User: How can a small helical binder grip a surface where greasy methionine, leucine and phenylalanine side chains lie among polar and charged groups? The target is NTP pyrophosphohydrolase MazG putative catalytic core domain-containing protein.

Target sequence: MNIEQHAFLKLGEECTEVAMLCSKIIQFGIDSEYEGKTNRARLIAELNDIMGCLLNLRVHTDFDFVEDREEVWKKFEKMEKFRKMSEELGFVAK

Starting minibinder: DMPTEFAIWLLSEMKAFFENLRDLFAATGDDPEGIEQFEENIAILSDLIAELRNGGDPLEVAQEFRERLLS

Predicted structure:
């Protein structure tokens, strides 16, 4: 495995940790404790680890992520639209 | 119909999320109780999606979703 492949592997591993943690939060709540830490504290740590993976890619590959504020806002607006539709149908509590 | 298509999309996204987690847990050998819960959620979501595709009312499916998956 070359250094570029390893950098993308680490990002992928960290993304799966976040997904697994989101499942636990959905099931047990964000302030539920496991092995002496809340899921809230673990999520904060995992999100920081993702940022570390992005830095690792910037240092060791030609992939340089720079946040695009317009794309971030566009995604948020789309999620708000879908949340409101979900509330209207009853999939999401008001 | 827009509400039906949106409901199918939403439940399909949620189903894919649980399928990915089931497959990940199976590959790592972790937590057989978690796998059973994911499979149950997948089965419920599959039923609800099929209801919508067969002309089911999205409002009634949303009520079934809350009762079967979130209760």
């Amino acid at each position: 495995m070359n250094i570029e492949q390893h950098a993308f592997l680490k990002l992928g591993e960290e993304c799966t940790e976040v997904a697994m943690l989101c499942s636990k939060i959905i099931q047990f709540g964000i302030d539920s404790e496991y092995e002496g830490k809340t899921n809230r504290a673990r999520l904060i740590a995992e999100l920081n680890d993702i940022m570390g993976c992005l830095l690792n890619l910037r240092v060791h590959t030609d992939f340089d992520f720079v946040e695009d504020r317009e794309e971030v806002w566009k995604k948020f607006e789309k999620m708000e639209k879908f949340r409101k539709m979900s509330e209207e149908l009853g999939f999401v509590a008001k | 119909d827009m509400p039906t298509e949106f409901a199918i999309w939403l439940l399909s996204e949620m189903k894919a999320f649980f399928e990915n987690l089931r497959d990940l847990f199976a590959a790592t050998g972790d937590d057989p109780e978690g796998i059973e819960q994911f499979e149950e959620n997948i089965a419920i979501l599959s039923d609800l999606i099929a209801e919508l595709r067969n002309g089911g009312d999205p409002l009634e499916v949303a009520q079934e979703f809350r009762e079967r998956l979130l209760s």

Advisor: It has to cover nonpolar surface without stranding polar groups away from water or a partner. All structures and binding effects here are computed, with none measured experimentally.

User: What comes of editing the binder from F to Y at position 6, in helix 1, and G to Q at position 34, in helix 2?

Advisor: The start has no reliable placement, so its contacts are unknown. The new design ranks better and becomes the best design so far. Y6 lies against target F82, M85, S86 and L89, hydrogen bonding to S86 and the F82 backbone, while Q34 grazes target K24 and Q27. The hydroxyl may anchor the ring, and glutamine may steady its helix, but neither edit is isolated.

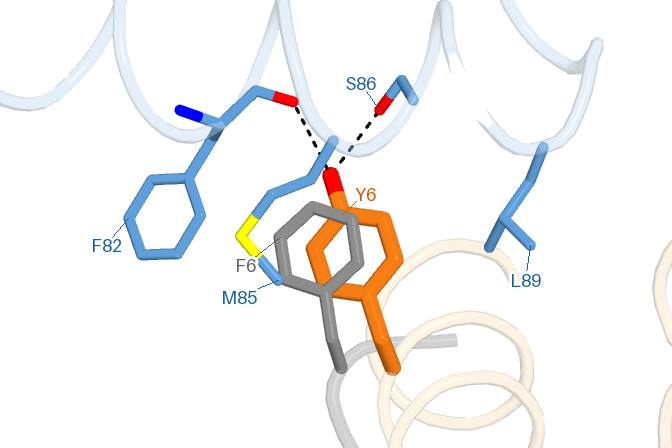
F to Y at position 6 beside target F82, M85, S86 and L89, with the old side chain gray, the new one orange and target residues blue. Only one of the repeated predictions is pictured each time, with dashes for its possible hydrogen bonds; the description keeps to bonds found in a majority of the models.

User: What about A to F at position 7 with Q to N at position 37?

Advisor: A7 in helix 1 touches target F91, and Q37 in helix 2 meets target Q27. Predicted affinity is far lower, so both edits are dropped. No dependable complex emerges, though a ring may be too large for alanine's space.

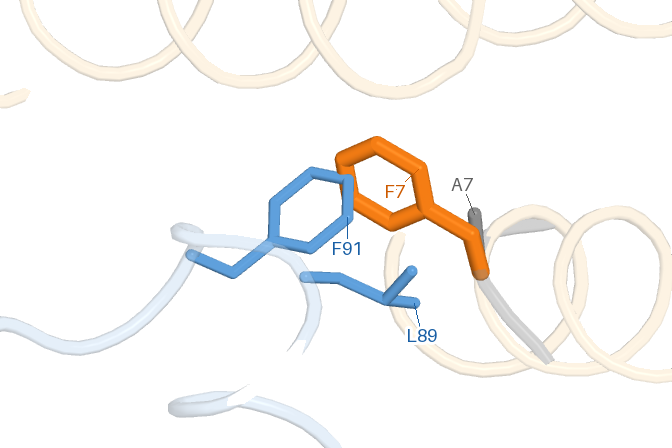
A to F at position 7, overlaid on the earlier pose near target L89 and F91.

User: And F to D at position 18 with L to H at position 24?

Advisor: Both sit in helix 1, where F18 skims target S23 and L24 rests on target T16. The pair is predicted to diminish binding and is set aside. The placement is uncertain; polar replacements may weaken the interface or the binder's own packing.

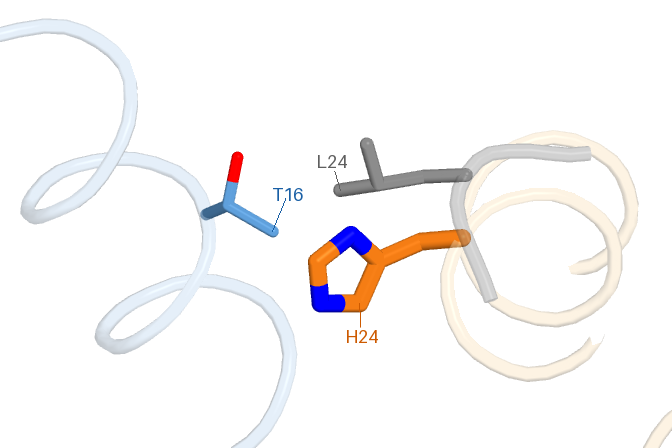
L to H at position 24 beside target T16.

User: How does P to K at position 3 fare with Y to F at position 6?

Advisor: P3, early in helix 1, brushes target L89, and Y6 hydrogen bonds to target F82 and S86. This design ranks worse and is not kept. Its binding mode is unresolved, and the cost could lie in the missing hydroxyl, the lysine or both.

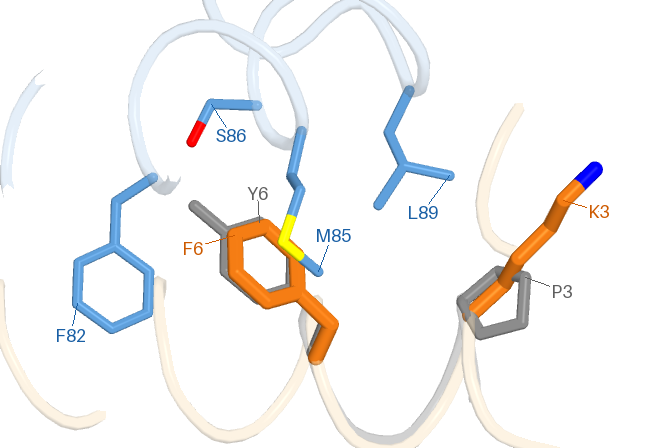
Y to F at position 6 and P to K at position 3, with target F82, M85, S86 and L89.

User: What happens with F to Y at position 25 and L to R at position 59?

Advisor: F25 in helix 1 contacts target M20, and L59 in helix 3 contacts target L89. The edits are predicted to boost binding, and both carry forward. Those contacts persist, and R59 adds a hydrogen bond to the target's E88 backbone. Arginine plausibly suits this spot by offering a greasy stem and a polar tip, although Y25 may contribute.

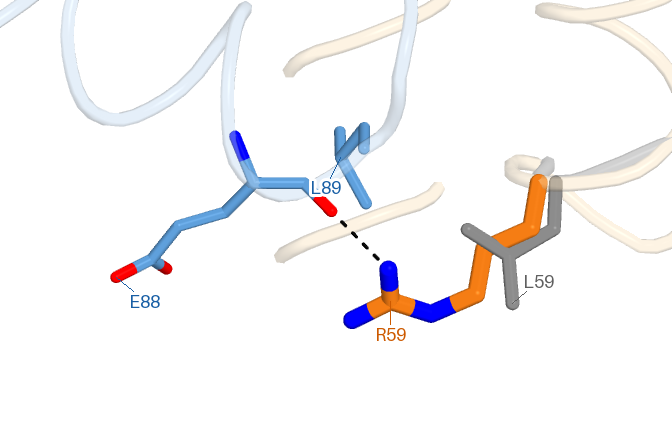
L to R at position 59 beside target E88 and L89.

User: And Y to A at position 25 alone?

Advisor: Y25 leans on target M20. The edit is computed to be favorable, giving a new best design so far. A25 hardly reaches that methionine, but binder F38 now settles against it. Removing the ring may let helix 2 approach more closely.

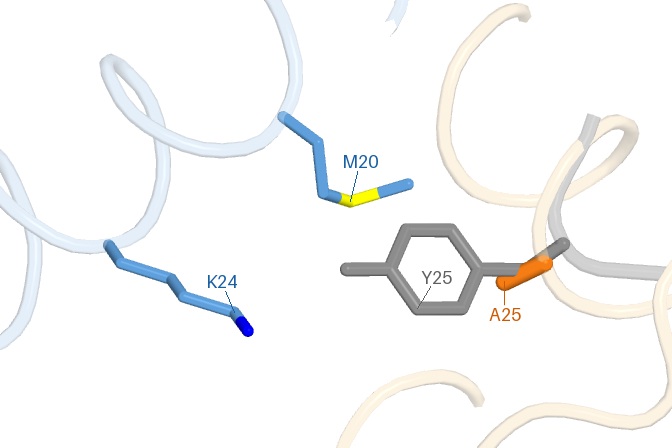
Y to A at position 25 near target M20 and K24.

User: What of A to V at position 7 with F to W at position 65?

Advisor: A7 and helix 3's F65 both contact target F91. The design is expected to be a much weaker binder and is discarded. It cannot be placed reliably, but enlarging two neighbors of one target ring may crowd it.

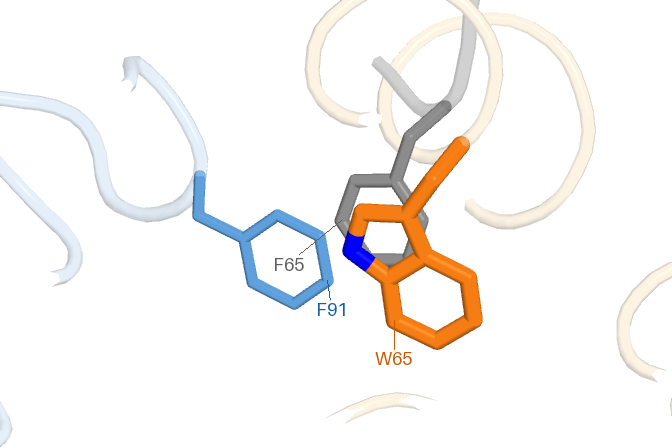
F to W at position 65 beside target F91.

User: How about A to M at position 62?

Advisor: A62 in helix 3 sits against the target's loop residues G90 and F91. Predicted affinity is much lower, so alanine stays. There is no trustworthy arrangement to inspect; methionine probably needs more room than the loop leaves.

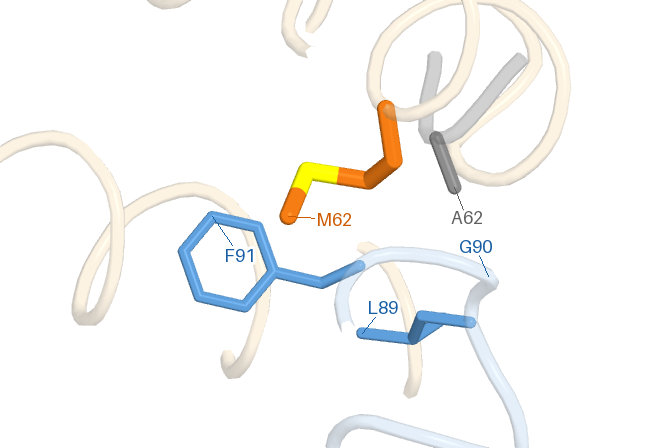
A to M at position 62 near target L89, G90 and F91.

User: What follows from Y to L at position 6 with Q to T at position 37?

Advisor: Y6 spans target F82, M85, S86 and L89, while Q37 meets target Q27. This design ranks far worse and is dropped. L6 retains only target M85 and L89, T37 scarcely reaches Q27, and binder P3 and R59 lose their packing against L89. Thinner coverage at either edited position could be responsible.

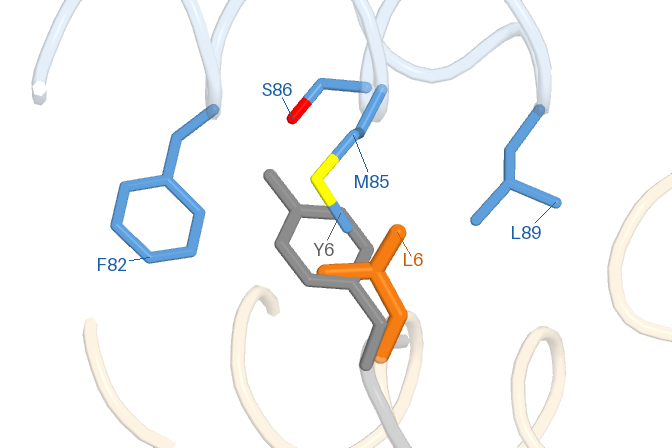
Y to L at position 6 with target F82, M85, S86 and L89.

User: And A to W at position 7 with R to S at position 66?

Advisor: A7 touches target F91, and R66 in helix 3 hydrogen bonds to the target's G90 backbone. The pair is computed to be strongly unfavorable, and neither is kept. The complex is poorly defined. Tryptophan may clash, and serine is probably too short for that bond.

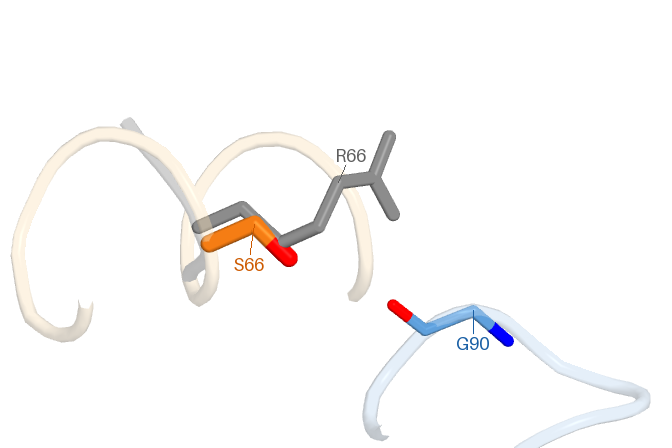
R to S at position 66, overlaid on the earlier pose beside target G90.

User: What do L to K at position 21 and F to Y at position 65 do?

Advisor: L21 in helix 1 covers target A19 and M20, and F65 meets target F91. The edits are predicted to diminish binding sharply and are left behind. No clear placement results, but burying a charge or an unpaired hydroxyl could be costly.

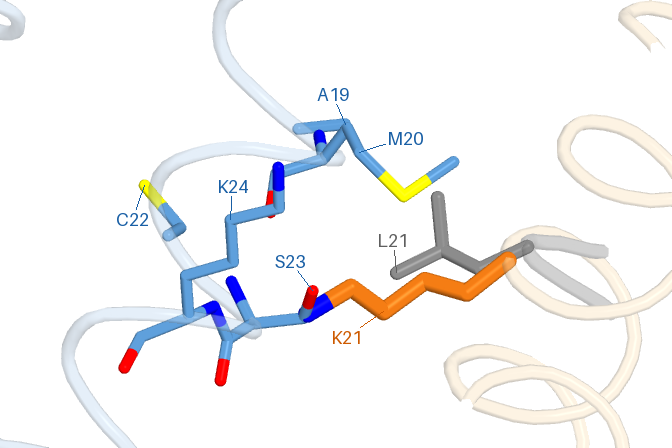
L to K at position 21, overlaid on the earlier pose near target A19, M20 and S23.

User: What about R to N at position 59?

Advisor: In the best design so far, R59 forms a salt bridge with target E88 and lies along L89. Predicted affinity is lower, so arginine remains. N59 only grazes those residues, and binder P3 loses its packing on target L89. Asparagine seems to lack the necessary reach and charge.

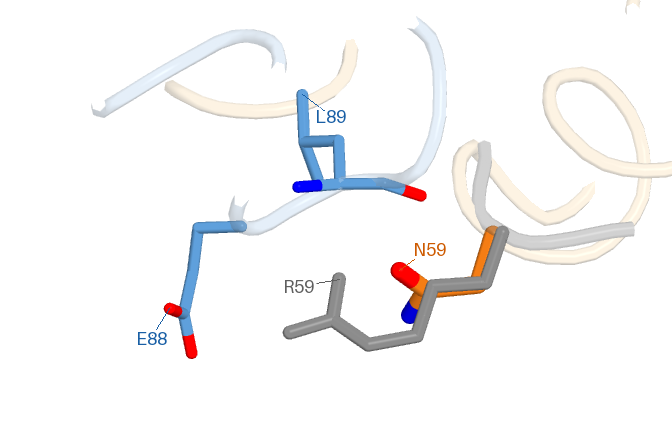
R to N at position 59 beside target E88 and L89.

User: And A to R at position 62?

Advisor: A62 nestles against target G90 and F91. The design ranks far worse and is set aside. Its contacts cannot be assigned, but a similar outcome with uncharged methionine suggests that size is the shared problem.

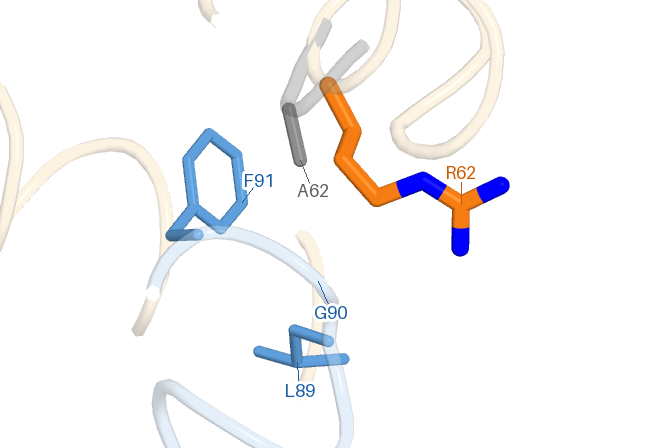
A to R at position 62 near target L89, G90 and F91.

User: How does Y to F at position 6 do with R to M at position 66?

Advisor: Y6 hydrogen bonds to target F82 and S86, and R66 to target G90. Predicted affinity is about the same, and the best design so far stands. F6 preserves the ring's packing, M66 brushes target G90, F91 and A93, and binder P3 slips from target L89. Those hydrogen bonds appear dispensable here, unless one edit offsets the other.

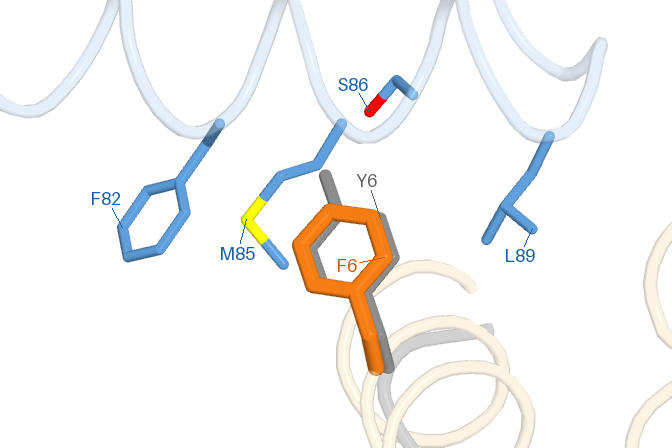
Y to F at position 6 with target F82, M85, S86 and L89.

User: What does Y to L at position 6 do by itself?

Advisor: Y6 covers target F82, M85, S86 and L89. This design is expected to be a far weaker binder, so tyrosine stays. L6 reaches only target M85 and L89. Binder L10 gains target S86, but P3 and R59 lose their packing on target L89, as does Q37 on target Q27. The broad aromatic ring may help seat the whole binder.

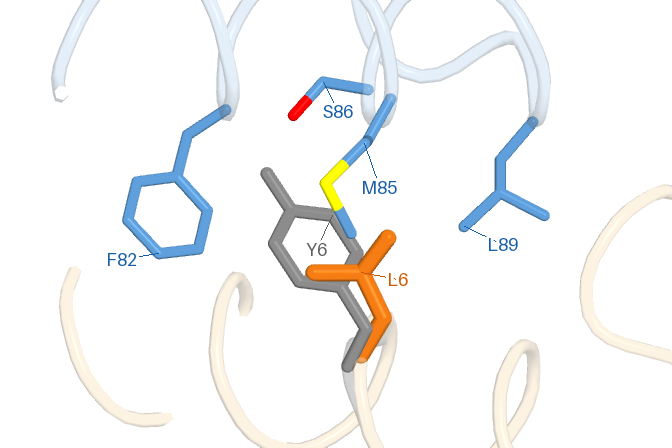
Y to L at position 6 beside target F82, M85, S86 and L89.

User: And L to M at position 21 with A to W at position 62?

Advisor: L21 contacts target A19 and M20, and A62 adjoins target G90 and F91. The combination is computed to be highly unfavorable and is dropped. No convincing complex forms. Crowding by tryptophan would fit the other edits at position 62, leaving methionine's effect unknown.

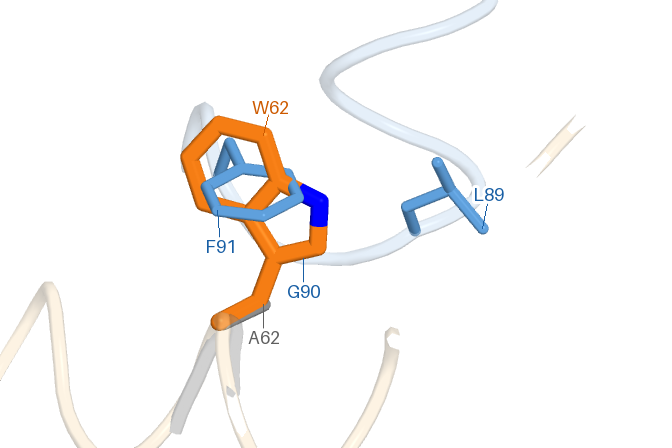
A to W at position 62, overlaid on the earlier pose near target L89, G90 and F91.

User: What of L to R at position 21 with F to N at position 65?

Advisor: L21 rests on target A19 and M20, and F65 on target F91. Predicted affinity is far lower, and neither edit carries forward. The geometry is uncertain, but both put polar groups where nonpolar surfaces met, so either might be responsible.

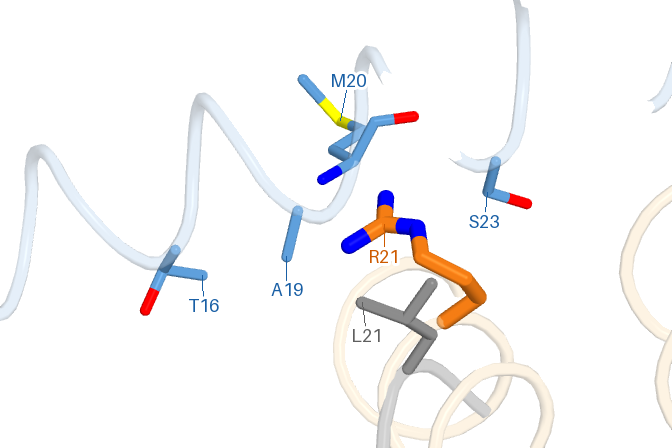
L to R at position 21 near target T16, A19, M20 and S23.

User: And Q to H at position 37?

Advisor: Q37 lies against target Q27. The design ranks about the same, so glutamine is retained. H37 keeps that contact and adds a hydrogen bond to it, while binder F17 gains target A19 and P3 loses target L89. The extra bond may merely replace one with water.

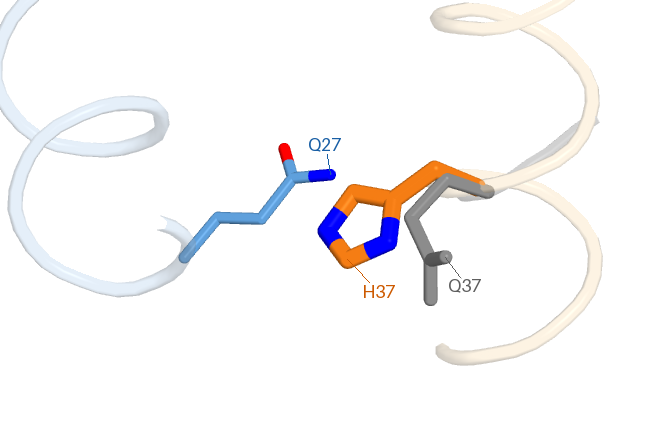
Q to H at position 37 beside target Q27.

User: Which design is best overall?

Advisor: It carries F to Y at position 6, F to A at position 25, G to Q at position 34 and L to R at position 59. It ranks far better than the start, with a confidently predicted interface.

Its sequence: DMPTEYAIWLLSEMKAFFENLRDLAAATGDDPEQIEQFEENIAILSDLIAELRNGGDPREVAQEFRERLLS

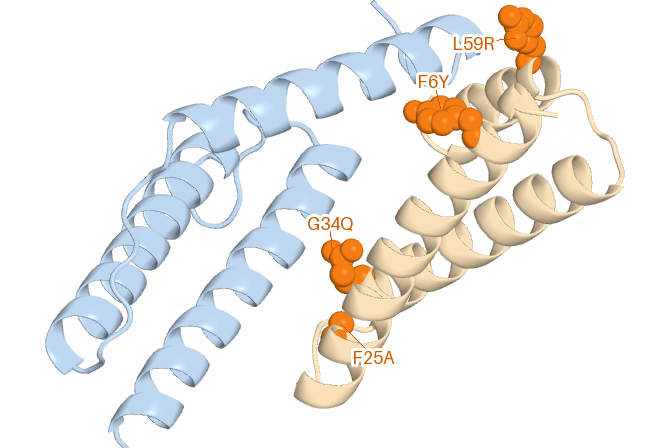
The whole final complex, with the target pale blue, the binder pale orange and side chains that differ from the start as orange spheres.

User: What does this target want from a binder?

Advisor: The predictions favor an aromatic ring at binder position 6, across target F82, M85, S86 and L89, and a long, positive side chain at 59 beside target E88. Around target F91, they favor small residues at 7 and 62 alongside nonpolar L10, L11 and F65. Binder L21, L24 and F38 cover target M20, with alanine preferred over tyrosine at 25, while glutamine or histidine at 37 suits target Q27.

They disfavor leucine at 6, asparagine at 59 and bulk at 62. Larger residues at 7 and polar ones at 21, 24 or 65 also look worth avoiding, although that evidence comes only from paired edits.